Q: The target is an 8-oxo-dGTP diphosphatase from Alphaproteobacteria: MTKLVLVVAAALFNERGEVLLAQRPEGKSMAGLWEFPGGKIEAGETPEIALARELNEELGIVCKPEDFQSITFVSHSYEDFHLLMPLFGLKEWRGELRSIEGQVLEWVNIDRLHDYPAPAADIPIFNELIARKHHAETSEKARDCL

The starting design is a 63-residue minibinder: GLSPREKEIILSAMQKMKDNYDDIVKEIEEAAGDGDEEAEEAIEILRRFYEDNQKQKLDLLNQ

Structure prediction before any mutation:
């Protein structure tokens, strides 16, 4: 069996309903691709604890694990490993969001997500967020649920 | 309360999540075989995520 890799990721939403993407820096694998911030779940961590740690390390923000809202789960096979990635949404955090690890950050209008080149695993998330925005135009309650 | 259209949207999303969850668990179980502790941990994380997501949607439907 190909090695399993558990990664947790966040869709951070601002007050305009835009979502945060981070661009992989030059000189790294998949350089120039845009992805959701997150990282590996370490031994002994719940996904929510791992995500709060990763967001603090990468973006400098402080998040309450109980504020994360489950959105979807991604399963994707790469050549050398199989990625399993729970995706959580978050609308509120403490501290000023900034790029600690040197990645370029951009707030992205959800309708324009497909303008951003992304790893294959992230594409189903783009589709999910676009679908959720479509339903939110009819009801705020439906948006929170999808 | 939710409109009939809103309820339909939530129920459809619950079914899509269930189908996605069922497919991923089957894939892991077929690839890993019995007794693979990493696979078992991954499935437990998936189960809790799935159950939390479904509960959120059920709570909205029952308002």
């Amino acid at each position: 069996m190909t090695k399993l890799v558990l990664v947790v990721a966040a869709a951070l939403f601002n007050e305009r309903g835009e979502v945060l993407l981070a661009q992989r820096p030059e000189g790294k694998s998949m350089a120039g691709l845009w992805e959701f911030p997150g990282g590996k779940i370490e031994a002994g961590e719940t996904p929510e604890i791992a995500l709060a740690r990763e967001l603090n390390e990468e973006l400098g923000i402080v998040c309450k694990p109980e504020d994360f809202q489950s959105i979807t789960f991604v399963s994707h096979s790469y050549e050398d490993f199989h990625l399993l990635m729970p995706l959580f949404g978050l609308k509120e955090w403490r501290g000023e969001l900034r790029s600690i690890e040197g990645q370029v950050l951009e707030w992205v209008n959800i309708d324009r997500l497909h303008d951003y080149p992304a790893p294959a695993a992230d594409i189903p998330i783009f589709n999910e967020l676009i679908a959720r925005k479509h339903h939110a135009e009819t009801s705020e309650k439906a948006r929170d649920c999808l | 309360g939710l409109s009939p259209r809103e309820k339909e949207i939530i129920l459809s999303a619950m079914q899509k999540m269930k189908d996605n969850y069922d497919d991923i668990v089957k894939e892991i179980e077929e690839a890993a075989g019995d007794g693979d502790e990493e696979a078992e941990e991954a499935i437990e994380i998936l189960r809790r995520f799935y159950e939390d997501n479904q509960k959120q949607k059920l709570d909205l439907l029952n308002q």

How does it sit?

A: Its two helices lie across the target's strands. Binder Phe49 nestles among target Ser70, Thr72, Phe73, Pro86, Leu87 and Phe88, while the binder's ends meet the target's C-terminal stretch. All structures and binding effects here, however plausible, are computed rather than measured.

Q: The first candidate is R48Q. Binder Arg48, in the second helix, forms a salt bridge with target Glu48. What happens?

A: The replacement is predicted to be neutral. Gln48 finds no lasting partner, so the bridge seems dispensable, perhaps because water competes for it. The starting design remains the running best.

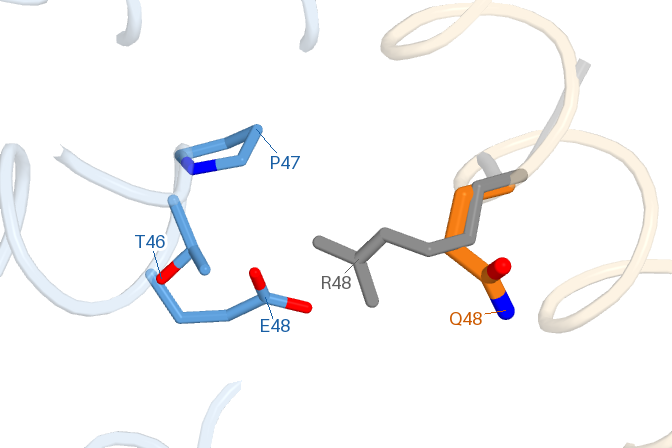
R48Q beside target Pro47 and Glu48, with the old side chain gray, the new one orange and target residues blue. These views use one predicted model apiece and draw its polar contacts as dashes; some don't hold up in repeat predictions, and the text doesn't count them.

Q: What about K57V? Binder Lys57, late in the second helix, rests against target Cys145 and hydrogen-bonds to its backbone.

A: Computed binding goes down sharply, and the binder can no longer be placed reliably. Valine cannot offer that side-chain hydrogen bond and suits helices less well; either could matter.

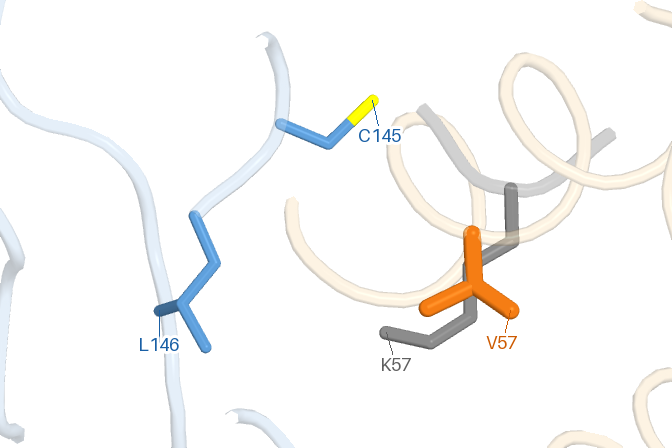
K57V with target Cys145 and Leu146.

Q: In the first helix, binder Glu6 touches and hydrogen-bonds to target Ser139. How does E6Y fare?

A: It is predicted to be deleterious. Tyr6 only grazes target Ala136 and Ser139, and binder Lys57 loses target Cys145. The ring probably fits this polar spot poorly and unsettles neighboring contacts.

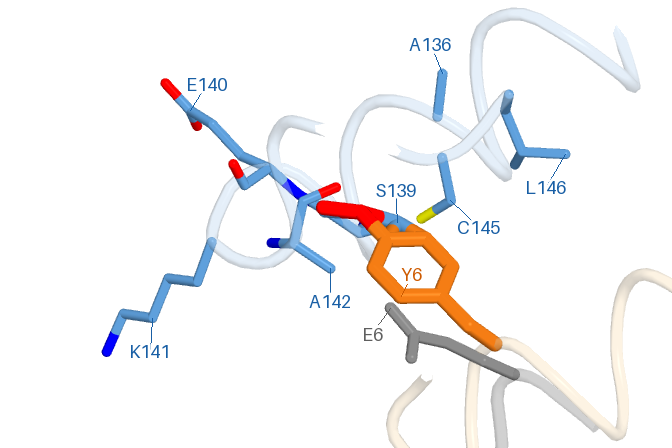
E6Y with target Ala136, Ser139 and Cys145.

Q: I45V shortens a second-helix residue that leans on target Leu6 and Pro47. What follows?

A: The replacement is predicted to be tolerated, without a gain. Val45 keeps both partners, so a smaller branched hydrophobe apparently suffices. The running best is unchanged.

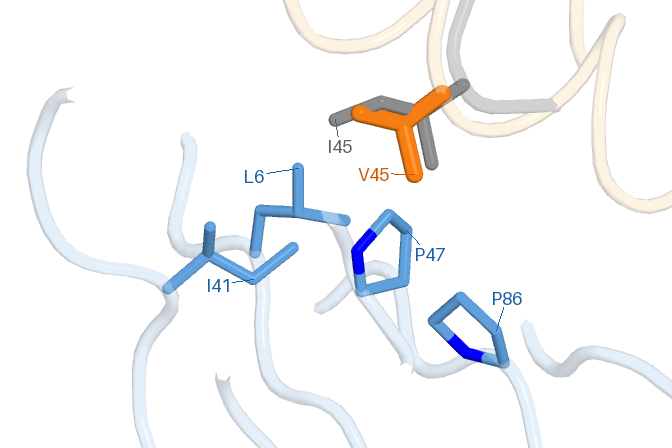
I45V with target Leu6 and Pro47.

Q: Next come A42E and F49Q. Binder Ala42 touches target Leu6, and binder Phe49 occupies the patch around target Phe73, Pro86 and Phe88.

A: The modelled interface deteriorates severely, leaving no trustworthy arrangement. Both replacements put polar groups against largely nonpolar surface, a likely cost, though their shares cannot be separated.

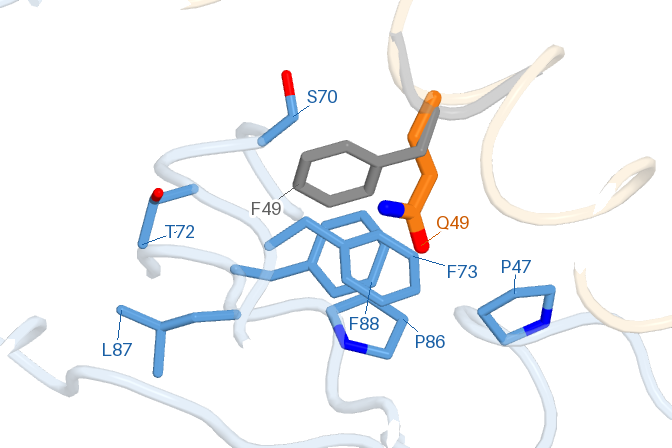
F49Q, laid onto the earlier design's pose, with target Phe73, Pro86 and Phe88.

Q: And G1S with K57N? The binder's terminal Gly1 brushes target Lys141, while its Lys57 holds target Cys145.

A: This pair is expected to reduce affinity. Neither new residue keeps a partner, and binder Ile9 loses target Leu146. Asparagine may be too short to stand in for lysine, though G1S could contribute.

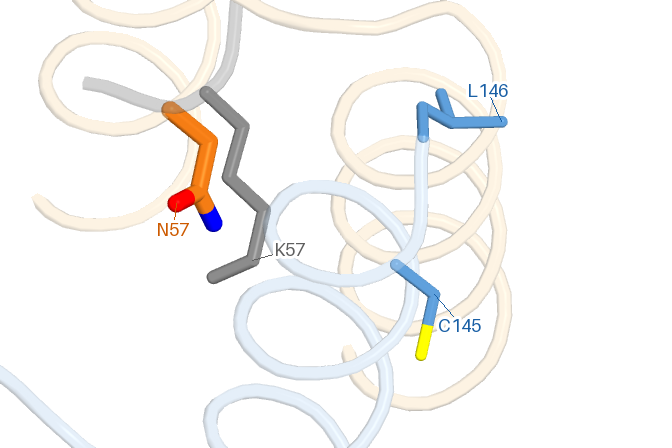
K57N with target Cys145 and Leu146.

Q: Another candidate combines A42M, at the contact with target Leu6, and K57F, at the contact with target Cys145. How does it do?

A: It is predicted to be very damaging, and its position on the target becomes uncertain. Methionine may crowd a space suited to alanine, and phenylalanine lacks lysine's hydrogen-bonding tip. Either might account for the drop.

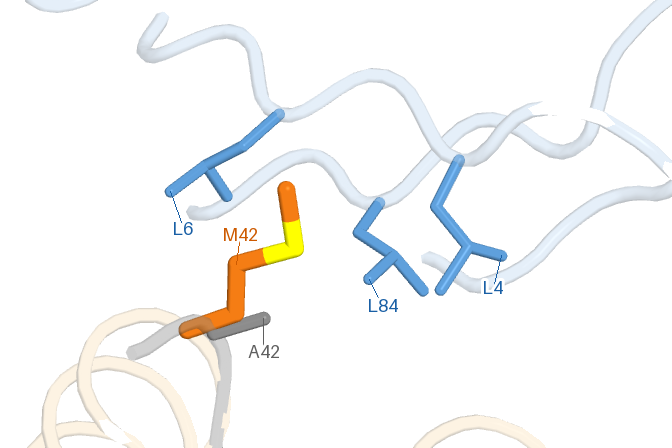
A42M with target Leu4, Leu6 and Leu84.

Q: L11R and L58E replace a leucine in each binder helix, neither in regular contact with the target. What results?

A: Computed binding stays about level. The new residues also remain clear of the target, which probably explains why charges are accepted there. Neither is carried forward.

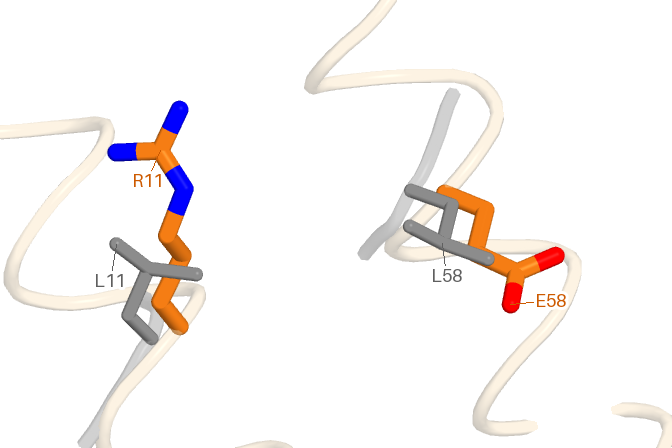
L11R and L58E, with no target residue near enough to be drawn.

Q: What of I10H with L46F? Binder Ile10 touches target Cys145, and binder Leu46 touches target Phe73.

A: The modelled interface deteriorates. Phe46 reaches further, adding target Leu84, Met85 and Pro86, but His10 has no partner, and binder Ile9 and Lys57 lose their hold on the target's last residues. Those losses may outweigh the ring's extra contacts.

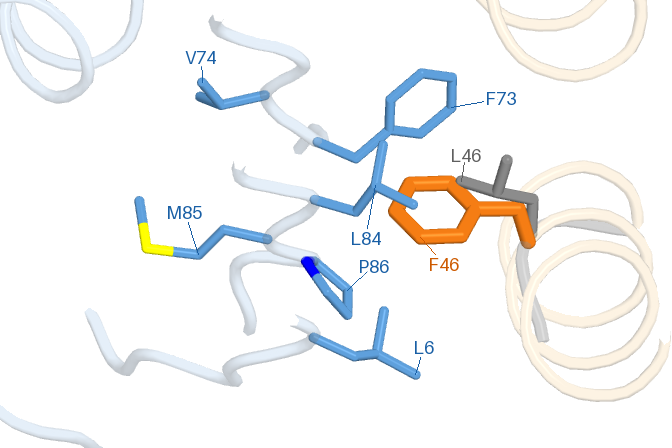
L46F with target Phe73, Leu84, Met85 and Pro86.

Q: Consider I24Y with E38Q. Binder Ile24, in the first helix, lies against target Phe73 and Ser75; binder Glu38 skims target Leu4.

A: The pair is predicted to be deleterious, and no dependable binding geometry emerges. Tyrosine may be too bulky against that strand, although E38Q cannot be ruled out.

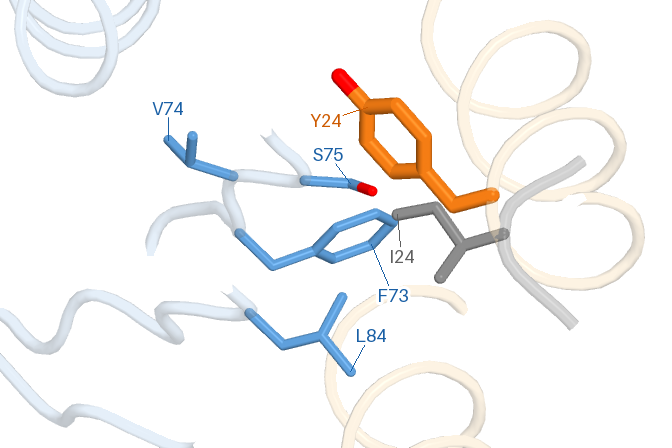
I24Y with target Phe73, Ser75 and Leu84.

Q: I45K and F49L alter neighboring turns of the second helix, where binder Ile45 meets target Leu6 and Pro47, and binder Phe49 the patch around target Pro86. What is the effect?

A: They are expected to reduce affinity greatly, and the binder's placement is unresolved. Lysine brings charge to a hydrophobic contact, while leucine covers less surface than an aromatic ring. Both are plausible causes.

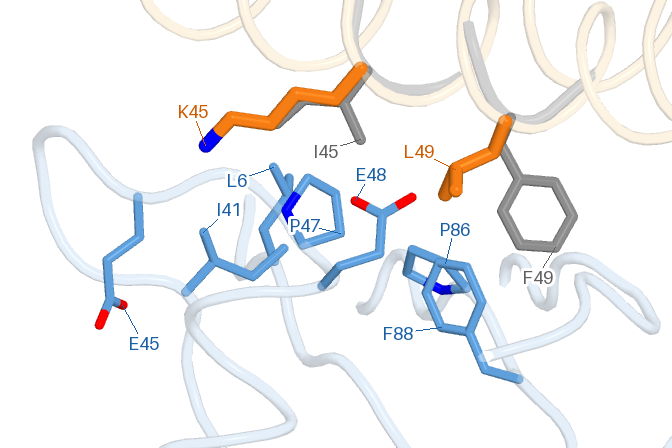
F49L and I45K, laid onto the earlier design's pose, with target Leu6, Pro47, Pro86 and Phe88.

Q: How about N20S and E27Y in the first helix? Binder Asn20 hydrogen-bonds to the backbone of target Phe73, and binder Glu27 lightly touches target Ser75.

A: Together they are predicted to be neutral. Ser20 touches target Phe73 without the hydrogen bond, and Tyr27 meets target His82. A loss and a gain may cancel, so the running best stands.

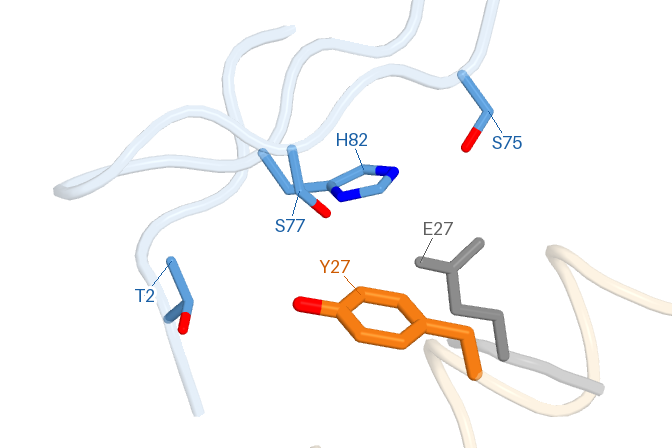
E27Y with target Ser75, Ser77 and His82.

Q: Now L2W joins K57Q. Binder Leu2, in the opening loop, sits against target Lys141, and binder Lys57 bonds to target Cys145.

A: Computed binding goes down. Trp2 adds target Ala142, but Gln57 makes no stable contact. This fits the other replacements of binder Lys57, although only K57V tests that position alone.

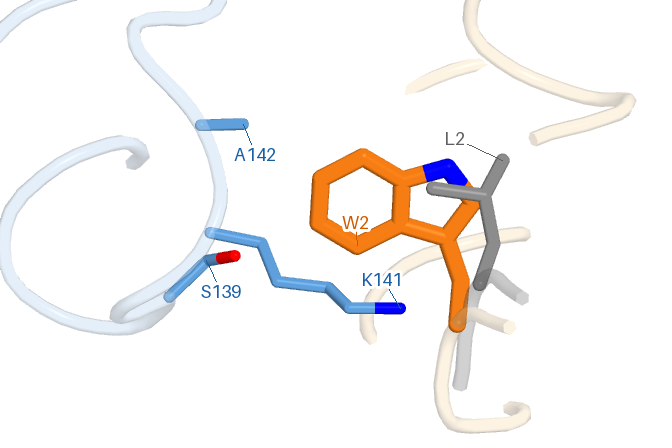
L2W with target Ser139, Lys141 and Ala142.

Q: What does A42E do alongside Q56E? Binder Ala42 adjoins target Leu6, and binder Gln56 just reaches target Gln69 and Ser70.

A: The combination is predicted to be strongly deleterious, with no reliable docked structure. Every candidate enlarging binder Ala42 has fared badly, suggesting limited room, but each carried a second replacement.

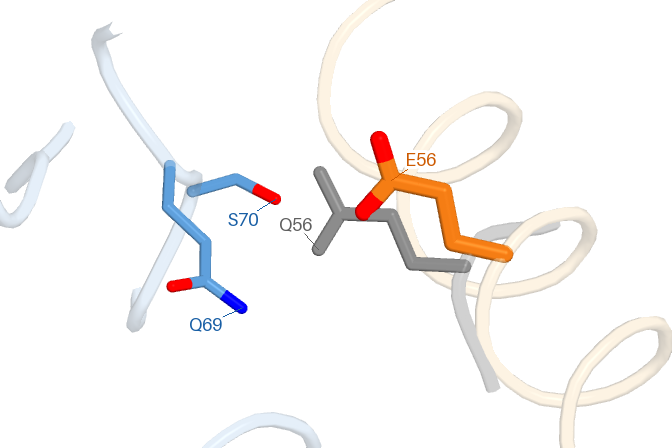
Q56E, laid onto the earlier design's pose, with target Gln69 and Ser70.

Q: Take A31L with D52K. Binder Ala31, late in the first helix, touches target Met1; binder Asp52, in the second, lies near the similarly charged target Glu48.

A: The modelled interface improves greatly, making this the running best. Lys52 forms a salt bridge with target Glu48 and hydrogen-bonds to the backbone of target Phe68, while Leu31 settles against target His82. Turning repulsion into attraction and extending nonpolar contact could both help; neither is tested alone.

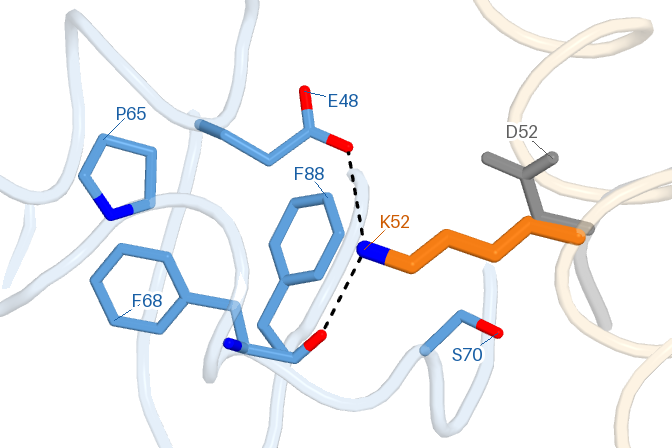
D52K with target Glu48 and Phe68.

Q: On that background come A32F and N53Y. Binder Ala32 now has no consistent partner, and binder Asn53 hydrogen-bonds with target Ser70.

A: The pair is predicted to be advantageous and joins the running best. Phe32 spreads over target Thr2, Lys3, Leu4 and His82. Tyr53 exchanges the hydrogen bonds for contact with target Ser70 and Ile71. The rings probably help by covering more surface.

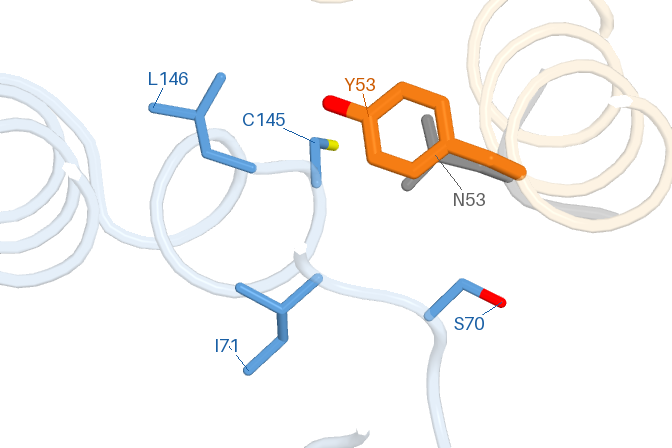
N53Y with target Ser70 and Ile71.

Q: What about F32L with Y53N? These replace the binder's rings beside target Thr2, Lys3, Leu4 and His82, and beside target Ser70 and Ile71.

A: Computed binding goes down steeply. Leu32 retains only target Leu4, and Asn53 regains its hydrogen bonds to target Ser70. That supports the value of broad aromatic contact without showing which ring matters more. Both rings stay.

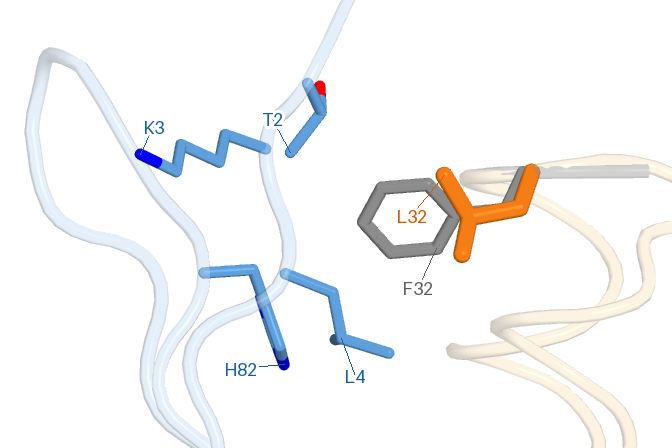
F32L with target Thr2, Lys3, Leu4 and His82.

Q: In the running best, binder Gln56 hydrogen-bonds to target Gln69. How does Q56N compare?

A: It is predicted to be neutral. The shorter Asn56 hardly reaches target Gln69, suggesting that this bond contributes little. Binder Gln56 is retained.

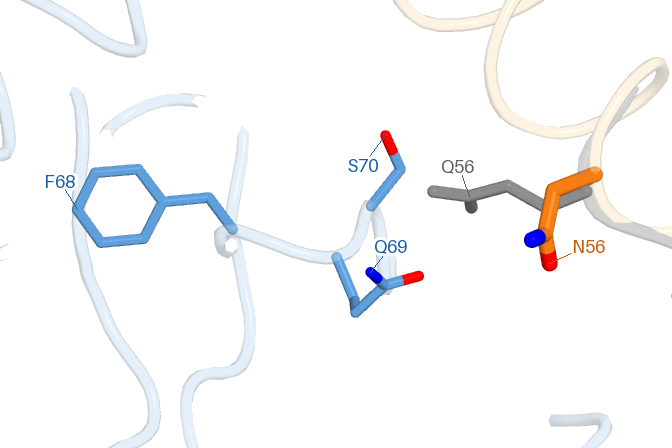
Q56N with target Gln69 and Ser70.

Q: And I24T, where binder Ile24 lies against target Phe73 and Ser75?

A: It is expected to enhance affinity and becomes the running best. Thr24 keeps the same partners. Elsewhere, binder Met17 regains target Thr72 and binder Phe49's backbone hydrogen-bonds to target Ser70, while binder Asn20 loses its bond to target Phe73. A smaller side chain may let the helices settle differently, but the contacts do not clearly explain the gain.

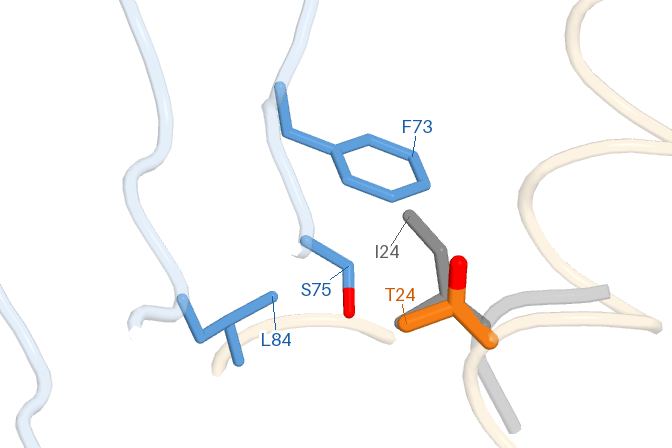
I24T with target Phe73, Ser75 and Leu84.

Q: Which design is best overall?

A: The one carrying I24T, A31L, A32F, D52K and N53Y, whose interface is confidently modelled and predicted to be far better than the starting one: GLSPREKEIILSAMQKMKDNYDDTVKEIEELFGDGDEEAEEAIEILRRFYEKYQKQKLDLLNQ

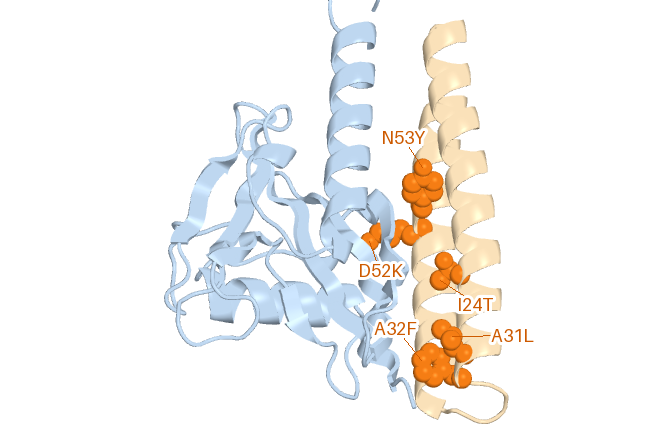
The whole final complex, with the target pale blue, the binder pale orange and side chains differing from the start as orange spheres.

Q: What does this target want from a binder?

A: The predictions favor hydrophobic coverage of its strands, centered on binder Phe49 and flanked by Leu46 and isoleucine or valine at 45. They favor leucine at binder position 31 against target His82, aromatics at 32 and 53, compact threonine at 24, and lysine at 52 facing target Glu48. Of these gains, only threonine's is isolated.

They also favor keeping binder Glu6 against target Ser139. Binder Lys57 resists replacement in the starting design, though in the final one it has left target Cys145 and sits near the positive target Arg132, so its role there is uncertain.

On evidence from paired replacements, the things to avoid are bulk at binder positions 24 and 42, charge at 42 and 45, and loss of the ring at 49. An acid at 52, close to target Glu48, also looks unfavorable.